Side-chain replacements in a minibinder against TusB

The starting design was a 91-residue minibinder modelled against TusB, a subunit of a sulfurtransferase complex. All structures and outcomes here were computed, and none was measured.

Target sequence: MLHTLMKSPYFIDLDTMFLMVDLNDDIIMLQDGVIFAVDENFVLTYKSYINIIYILKEDLEARGLKNINSSFKVINYIQFVQLTFKHTTQMNW

Starting design: RIRLVNPPDRMDVARGRLFRAEVRGRPLYSWLAGENVYPMSAVEDADGDLLLTPVSPDTAFSEDSVRRSPDPRIVTIGSKTFEEVDAADLQ

Folding the sequences together gives this model.
Amino acid sequence: MLHTLMKSPYFIDLDTMFLMVDLNDDIIMLQDGVIFAVDENFVLTYKSYINIIYILKEDLEARGLKNINSSFKVINYIQFVQLTFKHTTQMNW
Amino acid sequence: RIRLVNPPDRMDVARGRLFRAEVRGRPLYSWLAGENVYPMSAVEDADGDLLLTPVSPDTAFSEDSVRRSPDPRIVTIGSKTFEEVDAADLQ
């Protein structure tokens, strides 16, 4: 399952979201969801999940966000399309 | 008692069904209505009531993410088995 985050951290119950995340799932941060990548509390709290979190490069650049934790997988739009083919189901948070 | 709080307009409250799974010792609630699945945040109020609201107002799985069983009270979403919450507990 692909989990899509498009909203800033303040609007999502992340603890409940991560209860839904399974072993073979991936997470993609898009739009304002990319703000999670620079939130130190998010990174510390959900450290064990960072290796399955993808971030769209175009959305980071549009918001001028820098100094992203290197464990995040920063991808371009082509790689994002490939990620959507990996999963048969999708959940938008 | 269990109550829905501020459900989004698109969420069918009248025909929907509430399901519960146990994940790492914690309850996980989902509202299933038509072709939509709504994962729920749960908060206990001062009176001991469990207040449920969608984790995100735009959060919806397609029905394709739900595996049905011969028992209509049991569904599987991802790796998780959900059981229907008794109507007597729902306000």

The binder laid its strands against a target helix, with Val23, Arg26 and Leu28 around target Leu19, and Leu28, Pro39 and Lys80 on target Met20. Ser41 hydrogen-bonded to target Asp13, while Ser79 and Lys80 held target Asp22. A binder loop including Val55 through Ser65 reached target Lys7 and the target's C-terminal stretch, Thr89 to Trp93. Each trial was built on the best design so far, called the reference. Residues not marked as the target's belong to the binder.

1. With Arg24Leu/Arg26Tyr/Thr59Tyr, engagement with the target was predicted to be impaired. Tyr59 reached target Met6, Lys7 and Asn92 but gave up the threonine's contact with target Trp93. Tyr26 only grazed target Leu19, where the arginine had rested, and Leu24 made no lasting contact. The new packing apparently did not repay these losses.

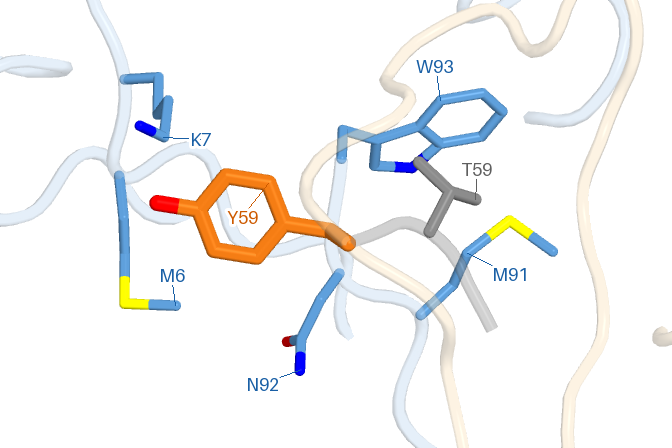
Thr59Tyr, with the old side chain in gray, the new one in orange, and target Met6, Lys7, Met91, Asn92 and Trp93 in blue. Here and below, any dashes link polar atoms that lie close in one sampled model; some don't hold up in repeat predictions, and the text doesn't count them.

2. The Thr59Ser variant was computed to be neither stronger nor weaker than the reference. Serine stayed against target Trp93 and added a hydrogen bond to its backbone. The threonine methyl seemed dispensable, but the new bond brought no evident gain, and the replacement was not kept.

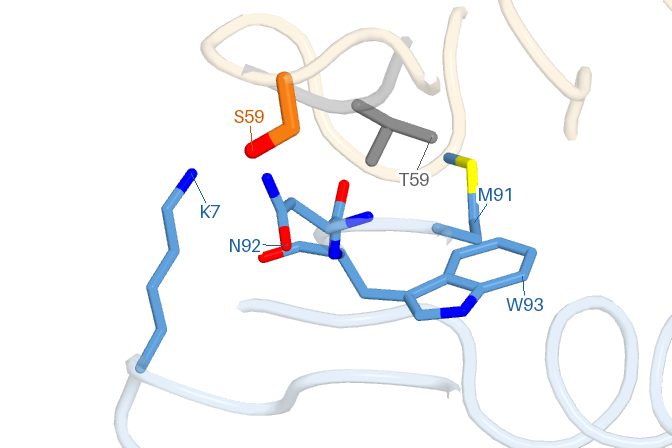
Thr59Ser beside target Lys7, Met91, Asn92 and Trp93.

3. Incorporating Arg24Tyr/Arg26Ser/Lys80Leu sharply reduced predicted affinity. The variant could not be placed reliably on the target, so only the old contacts offered clues. Lys80 had formed a salt bridge with target Asp22 and hydrogen bonds to the backbone of target Leu19 and Met20, none of which a leucine side chain can supply. Serine at 26 also offered less surface to target Leu19.

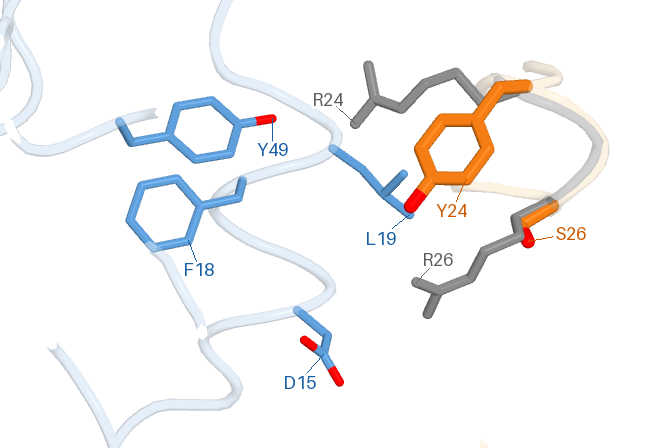
Arg24Tyr/Arg26Ser laid onto the reference pose, near target Asp15, Phe18, Leu19 and Tyr49.

4. After Asp9Pro/Ala60Thr/Phe61Met, the modelled binder held the target more tightly, and it became the reference. Ala60 had only brushed the target's C-terminal strand, whereas Thr60 paired backbone to backbone with target Asn92 and made a further hydrogen bond to it. Threonine favors extended backbones and carries a hydroxyl, making it a plausible source of the gain, though it was not tested alone. Met61 kept the phenylalanine's contact with target Met91 but not with target Met20, and Pro9 had no stable contact.

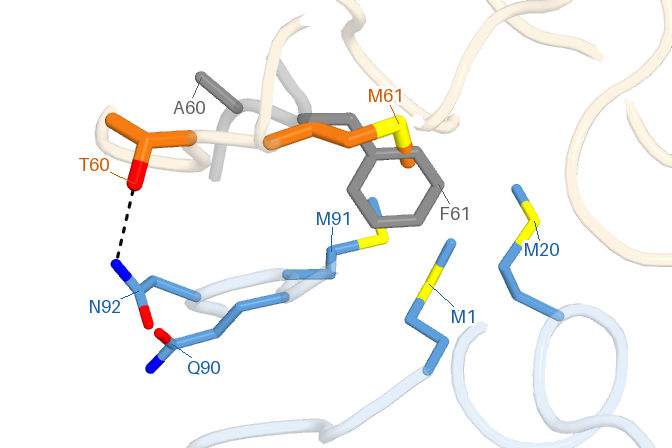
Ala60Thr/Phe61Met with target Met1, Met20, Gln90, Met91 and Asn92.

5. Once the binder took on Leu28Pro, its engagement was expected to suffer. Proline still touched target Leu19 and Met20, but Val23 lost target Leu19, Pro39 lost target Met20, and Arg24 lost its bond to the backbone of target Phe18. Lacking an amide hydrogen, proline may have distorted the strand. New contacts, including a salt bridge from Arg26 to target Asp13, did not compensate.

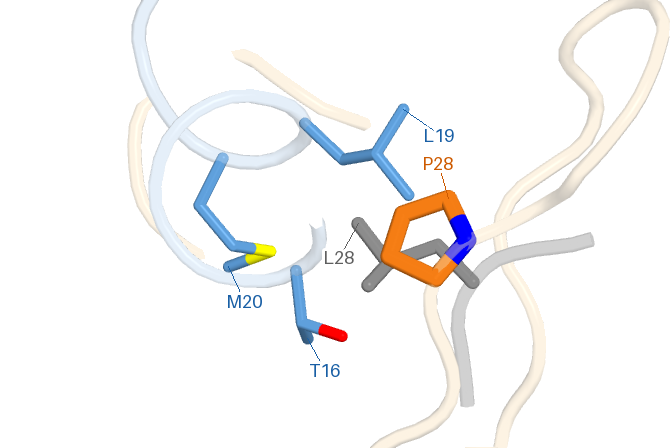
Leu28Pro facing target Thr16, Leu19 and Met20.

6. The Leu28Arg/Ser41Asp/Ser79Pro variant was predicted to be by far the weaker binder. No dependable pose emerged, and each replacement was suspect. Arg28 brought charge to the hydrophobic patch at target Leu19 and Met20, Asp41 put an acid where serine had bonded to target Asp13, and Pro79 removed the hydrogen-bond donors facing target Asp22.

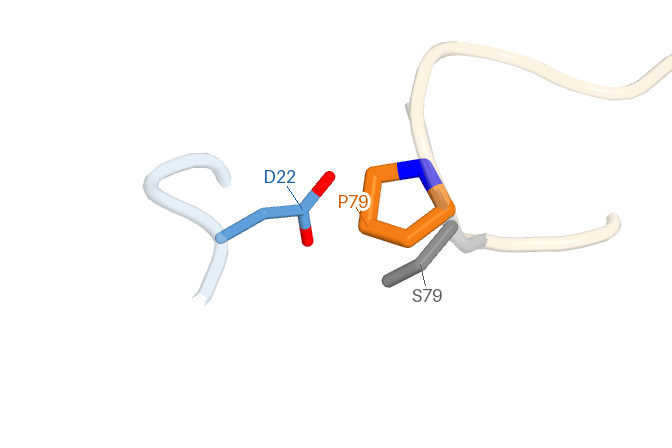
Ser79Pro laid onto the reference pose, beside target Asp22.

7. Incorporating Ser65Ala boosted predicted affinity, and the variant became the reference. Alanine lay against target Thr89 as serine had, and Ser62 now settled against that residue too. A small nonpolar side chain may have suited the threonine's methyl group better than a hydroxyl did.

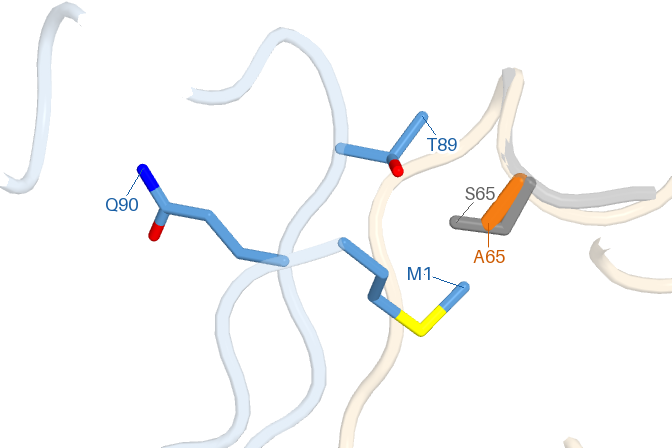
Ser65Ala near target Met1, Thr89 and Gln90.

8. After Ser41Leu/Ser62Pro/Lys80Arg, the computed hold on the target was far looser, and no trustworthy pose was found. Leucine could not reproduce the hydrogen bond from Ser41 to target Asp13, and proline probably disrupted the bonds between Ser62 and the backbone of target Gln90. Arginine kept the charge at 80, but its own effect could not be separated.

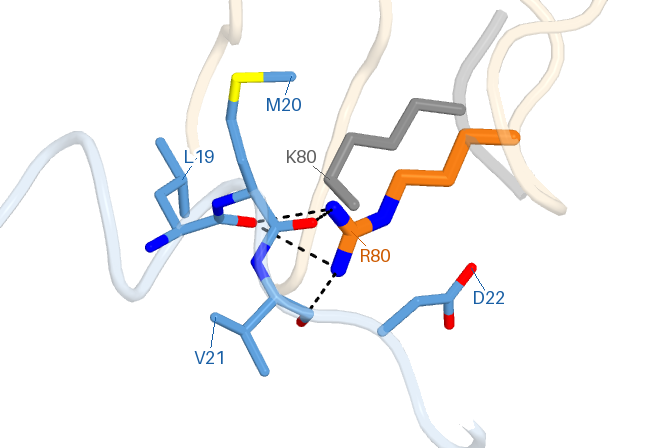
Lys80Arg with target Leu19, Met20, Val21 and Asp22.

9. With Leu32Ile, engagement was predicted to be preserved, and the reference stayed as it was. Neither side chain made lasting contact from this strand position. Elsewhere, Asp58 lost its salt bridge to target Lys7 and Lys80 its bond to the backbone of target Leu19, suggesting that neither link was essential.

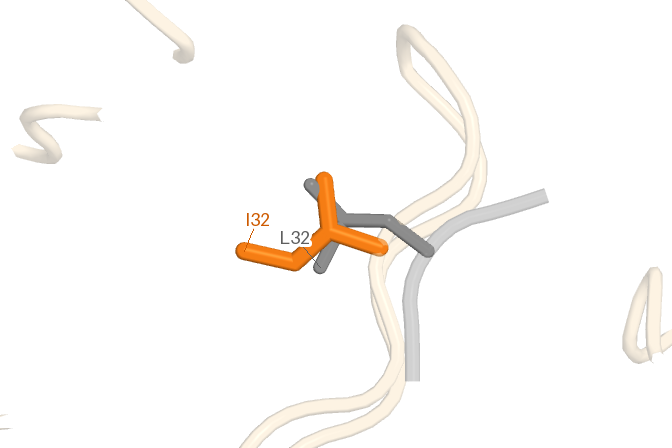
Leu32Ile, with no target residue near enough to be drawn.

10. The Ser79Asp variant was modelled as neither stronger nor weaker, and was not adopted. Aspartate lost one hydrogen bond to target Asp22 and brought a like charge close to it, yet it rested against that residue and kept the bond made by its own backbone. The backbone may therefore have mattered more here than the side chain.

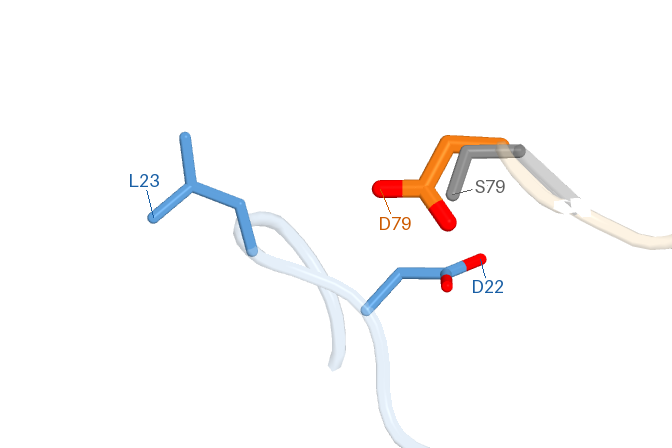
Ser79Asp beside target Asp22 and Leu23.

11. Incorporating Val55Phe/Asp58Leu greatly reduced expected affinity. Phe55 kept the valine's partners, target Asp13, Thr16 and Trp93, and added target Ile12, while Leu58 forfeited the salt bridge to target Lys7. Pro39 came off target Met20 and Ser56 off target Trp93, although Met61 and Thr59 picked those residues up. Crowding by the ring, the lost charge pair, or both could have been responsible.

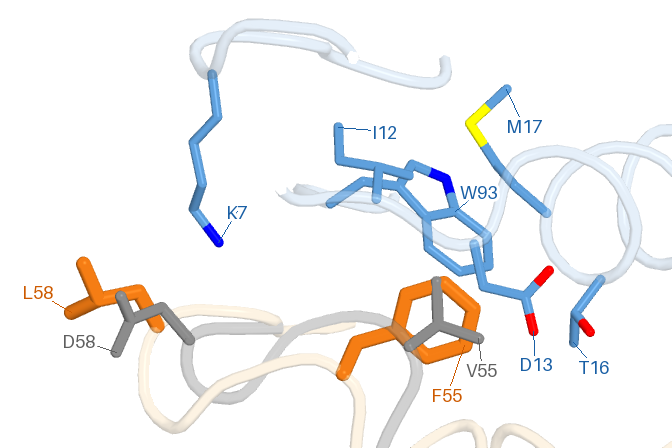
Val55Phe/Asp58Leu among target Lys7, Ile12, Asp13, Thr16 and Trp93.

12. After Thr59Ser/Asp64Glu, the binder was predicted to hold on more tightly, and both replacements were carried forward. Position 59 moved from target Met91 to target Trp93, and Met61 gained target Met1 and Met20, while Glu64 only skimmed target Thr89. The loop may have seated better as a whole. Since Thr59Ser had been neutral in trial 2, the gain probably depended on Glu64 or on the replacements adopted in between.

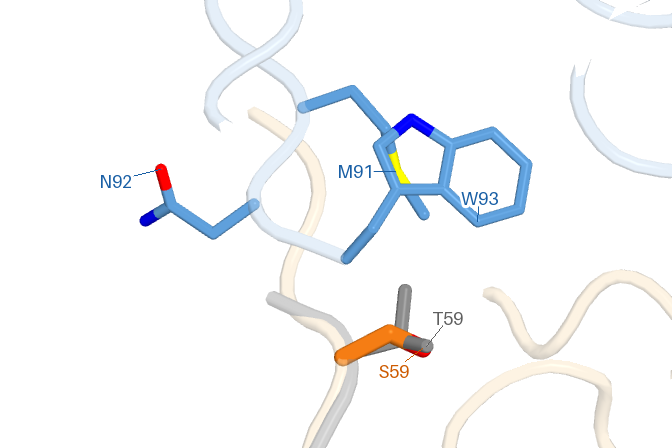
Thr59Ser alongside target Met91, Asn92 and Trp93.

13. With Pro39Met/Val55Leu, modelled engagement was severely impaired. Both larger residues touched the same partners as before, including target Trp93. However, Ser41 lost its hold on target Asp13, and Arg24 its hydrogen bond to target Tyr49. As in trial 11, extra bulk in this region may have displaced neighboring contacts.

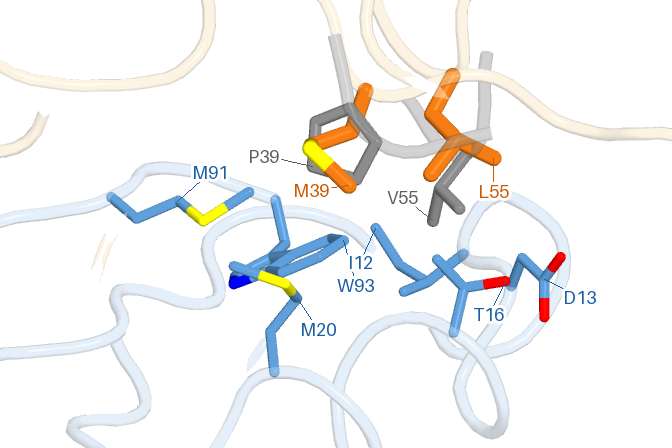
Pro39Met/Val55Leu with target Asp13, Thr16, Met20, Met91 and Trp93.

14. The Arg24Met/Ala65Leu variant was computed to be the weaker binder. Arg24 had hydrogen-bonded to target Tyr49 and the backbone of target Phe18, whereas methionine merely grazed target Leu19. Leu65 reached target Met1, but Met61 lost target Met1 and Met20, and Ser59 lost target Trp93. The leucine may have competed with Met61 for space, adding to the polar losses.

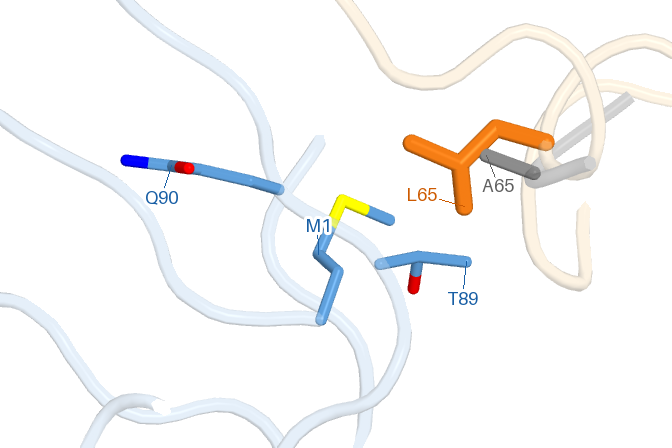
Ala65Leu near target Met1, Thr89 and Gln90.

15. Incorporating Arg26Ile lowered predicted affinity. Isoleucine still lay against target Leu19, but Arg24 lost its bond to the backbone of target Phe18. Hydrophobic contact alone was evidently not enough at 26, and arginine's long, flexible chain may have accommodated its neighbors better than a branched one.

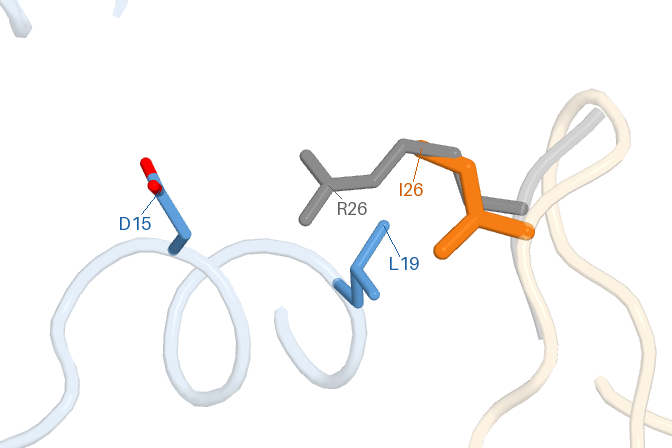
Arg26Ile facing target Asp15 and Leu19.

16. After Pro39Val/Glu64Asp/Ala65Phe, the binder was expected to hold the target more loosely. Val39 retained target Met20 and Trp93 but lost target Met91, Asp64 had no stable contact, and Phe65 found no partner beyond target Thr89. Met61 also left target Met20, and Ser62 left target Thr89. This fitted a preference for a small residue at 65, without isolating it.

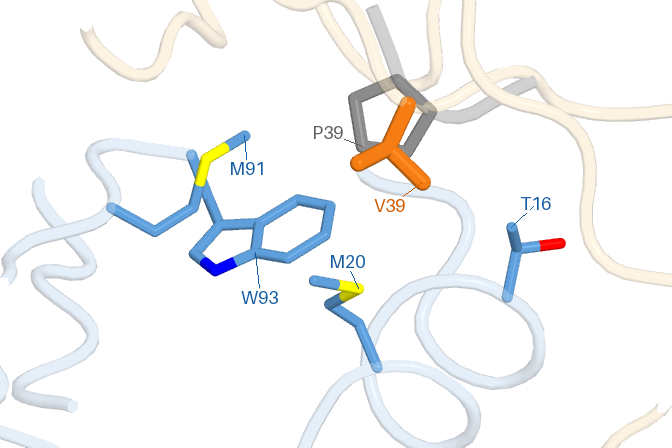
Pro39Val among target Thr16, Met20, Met91 and Trp93.

17. With Leu32Ile/Glu63Arg/Glu64Ser, engagement was predicted to weaken. None of the new residues touched the target steadily, so direct contacts did not explain the result. Ser56 lost target Lys7 and Trp93, and Thr60 lost a hydrogen bond to target Asn92, while Val55 gained a backbone bond to target Asp13. As Leu32Ile had been neutral earlier, replacing the glutamates may have shifted the loop.

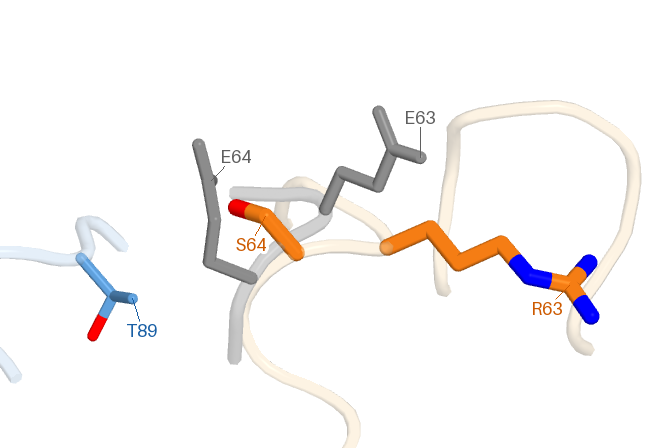
Glu63Arg/Glu64Ser near target Thr89.

18. The Arg26Asn/Asp58Asn/Phe82Leu variant was modelled as much the weaker binder. Asn26 still met target Leu19, but neutral Asn58 lost the salt bridge to target Lys7, and Leu82 lost a glancing contact with target Met20. Ser56 and Thr60 suffered the same losses as in trial 17. Weakening the loop and the helix-facing strands together may explain the size of the drop.

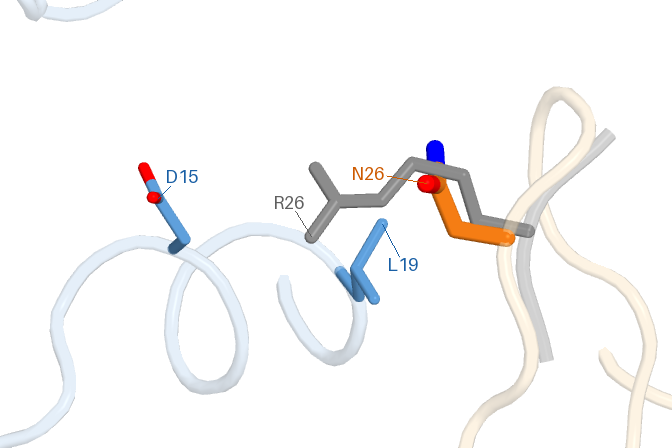
Arg26Asn facing target Asp15 and Leu19.

The best design was the reference from trial 12, carrying Asp9Pro/Thr59Ser/Ala60Thr/Phe61Met/Asp64Glu/Ser65Ala. It was predicted to bind far better than the start, with a confidently modelled interface.

Final design: RIRLVNPPPRMDVARGRLFRAEVRGRPLYSWLAGENVYPMSAVEDADGDLLLTPVSPDSTMSEEAVRRSPDPRIVTIGSKTFEEVDAADLQ

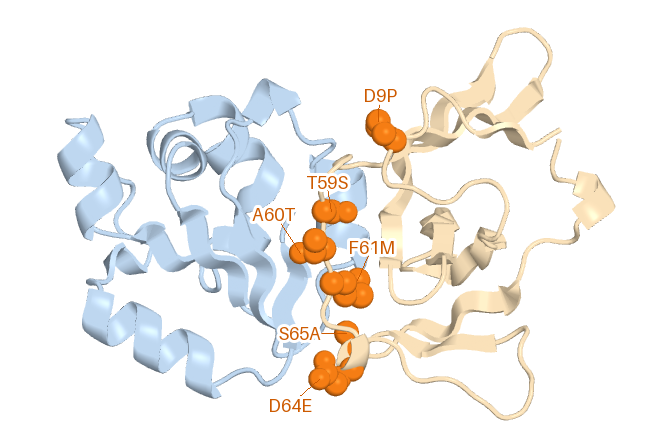
The final complex, with the target in pale blue, the binder in pale orange, and side chains that differ from the start as orange spheres.

Against TusB, the predictions favored covering target Leu19, Met20 and Trp93 with modestly sized nonpolar residues: Val23, Leu28, Pro39 and Val55. Around these they favored long basic side chains, with Arg26 on target Leu19, Arg24 bonding to target Phe18 and Tyr49, and Lys80 pairing with target Asp22. Ser41 supplied a small hydroxyl for target Asp13, and Ser56 and Asp58 supplied polar partners for target Lys7.

Every predicted gain involved the loop along the target's C-terminal strand. The favored arrangement had Thr60 and Ser62 for backbone pairing, a flexible Met61, small residues at 59 and 65, and glutamates retained at 63 and 64. The predictions disfavored proline at 28 and isoleucine at 26. From combined replacements, and so less certainly, they also argued against proline at 62 or 79, added bulk at 39, 55 or 65, and removing the polar partners of the target's charged residues.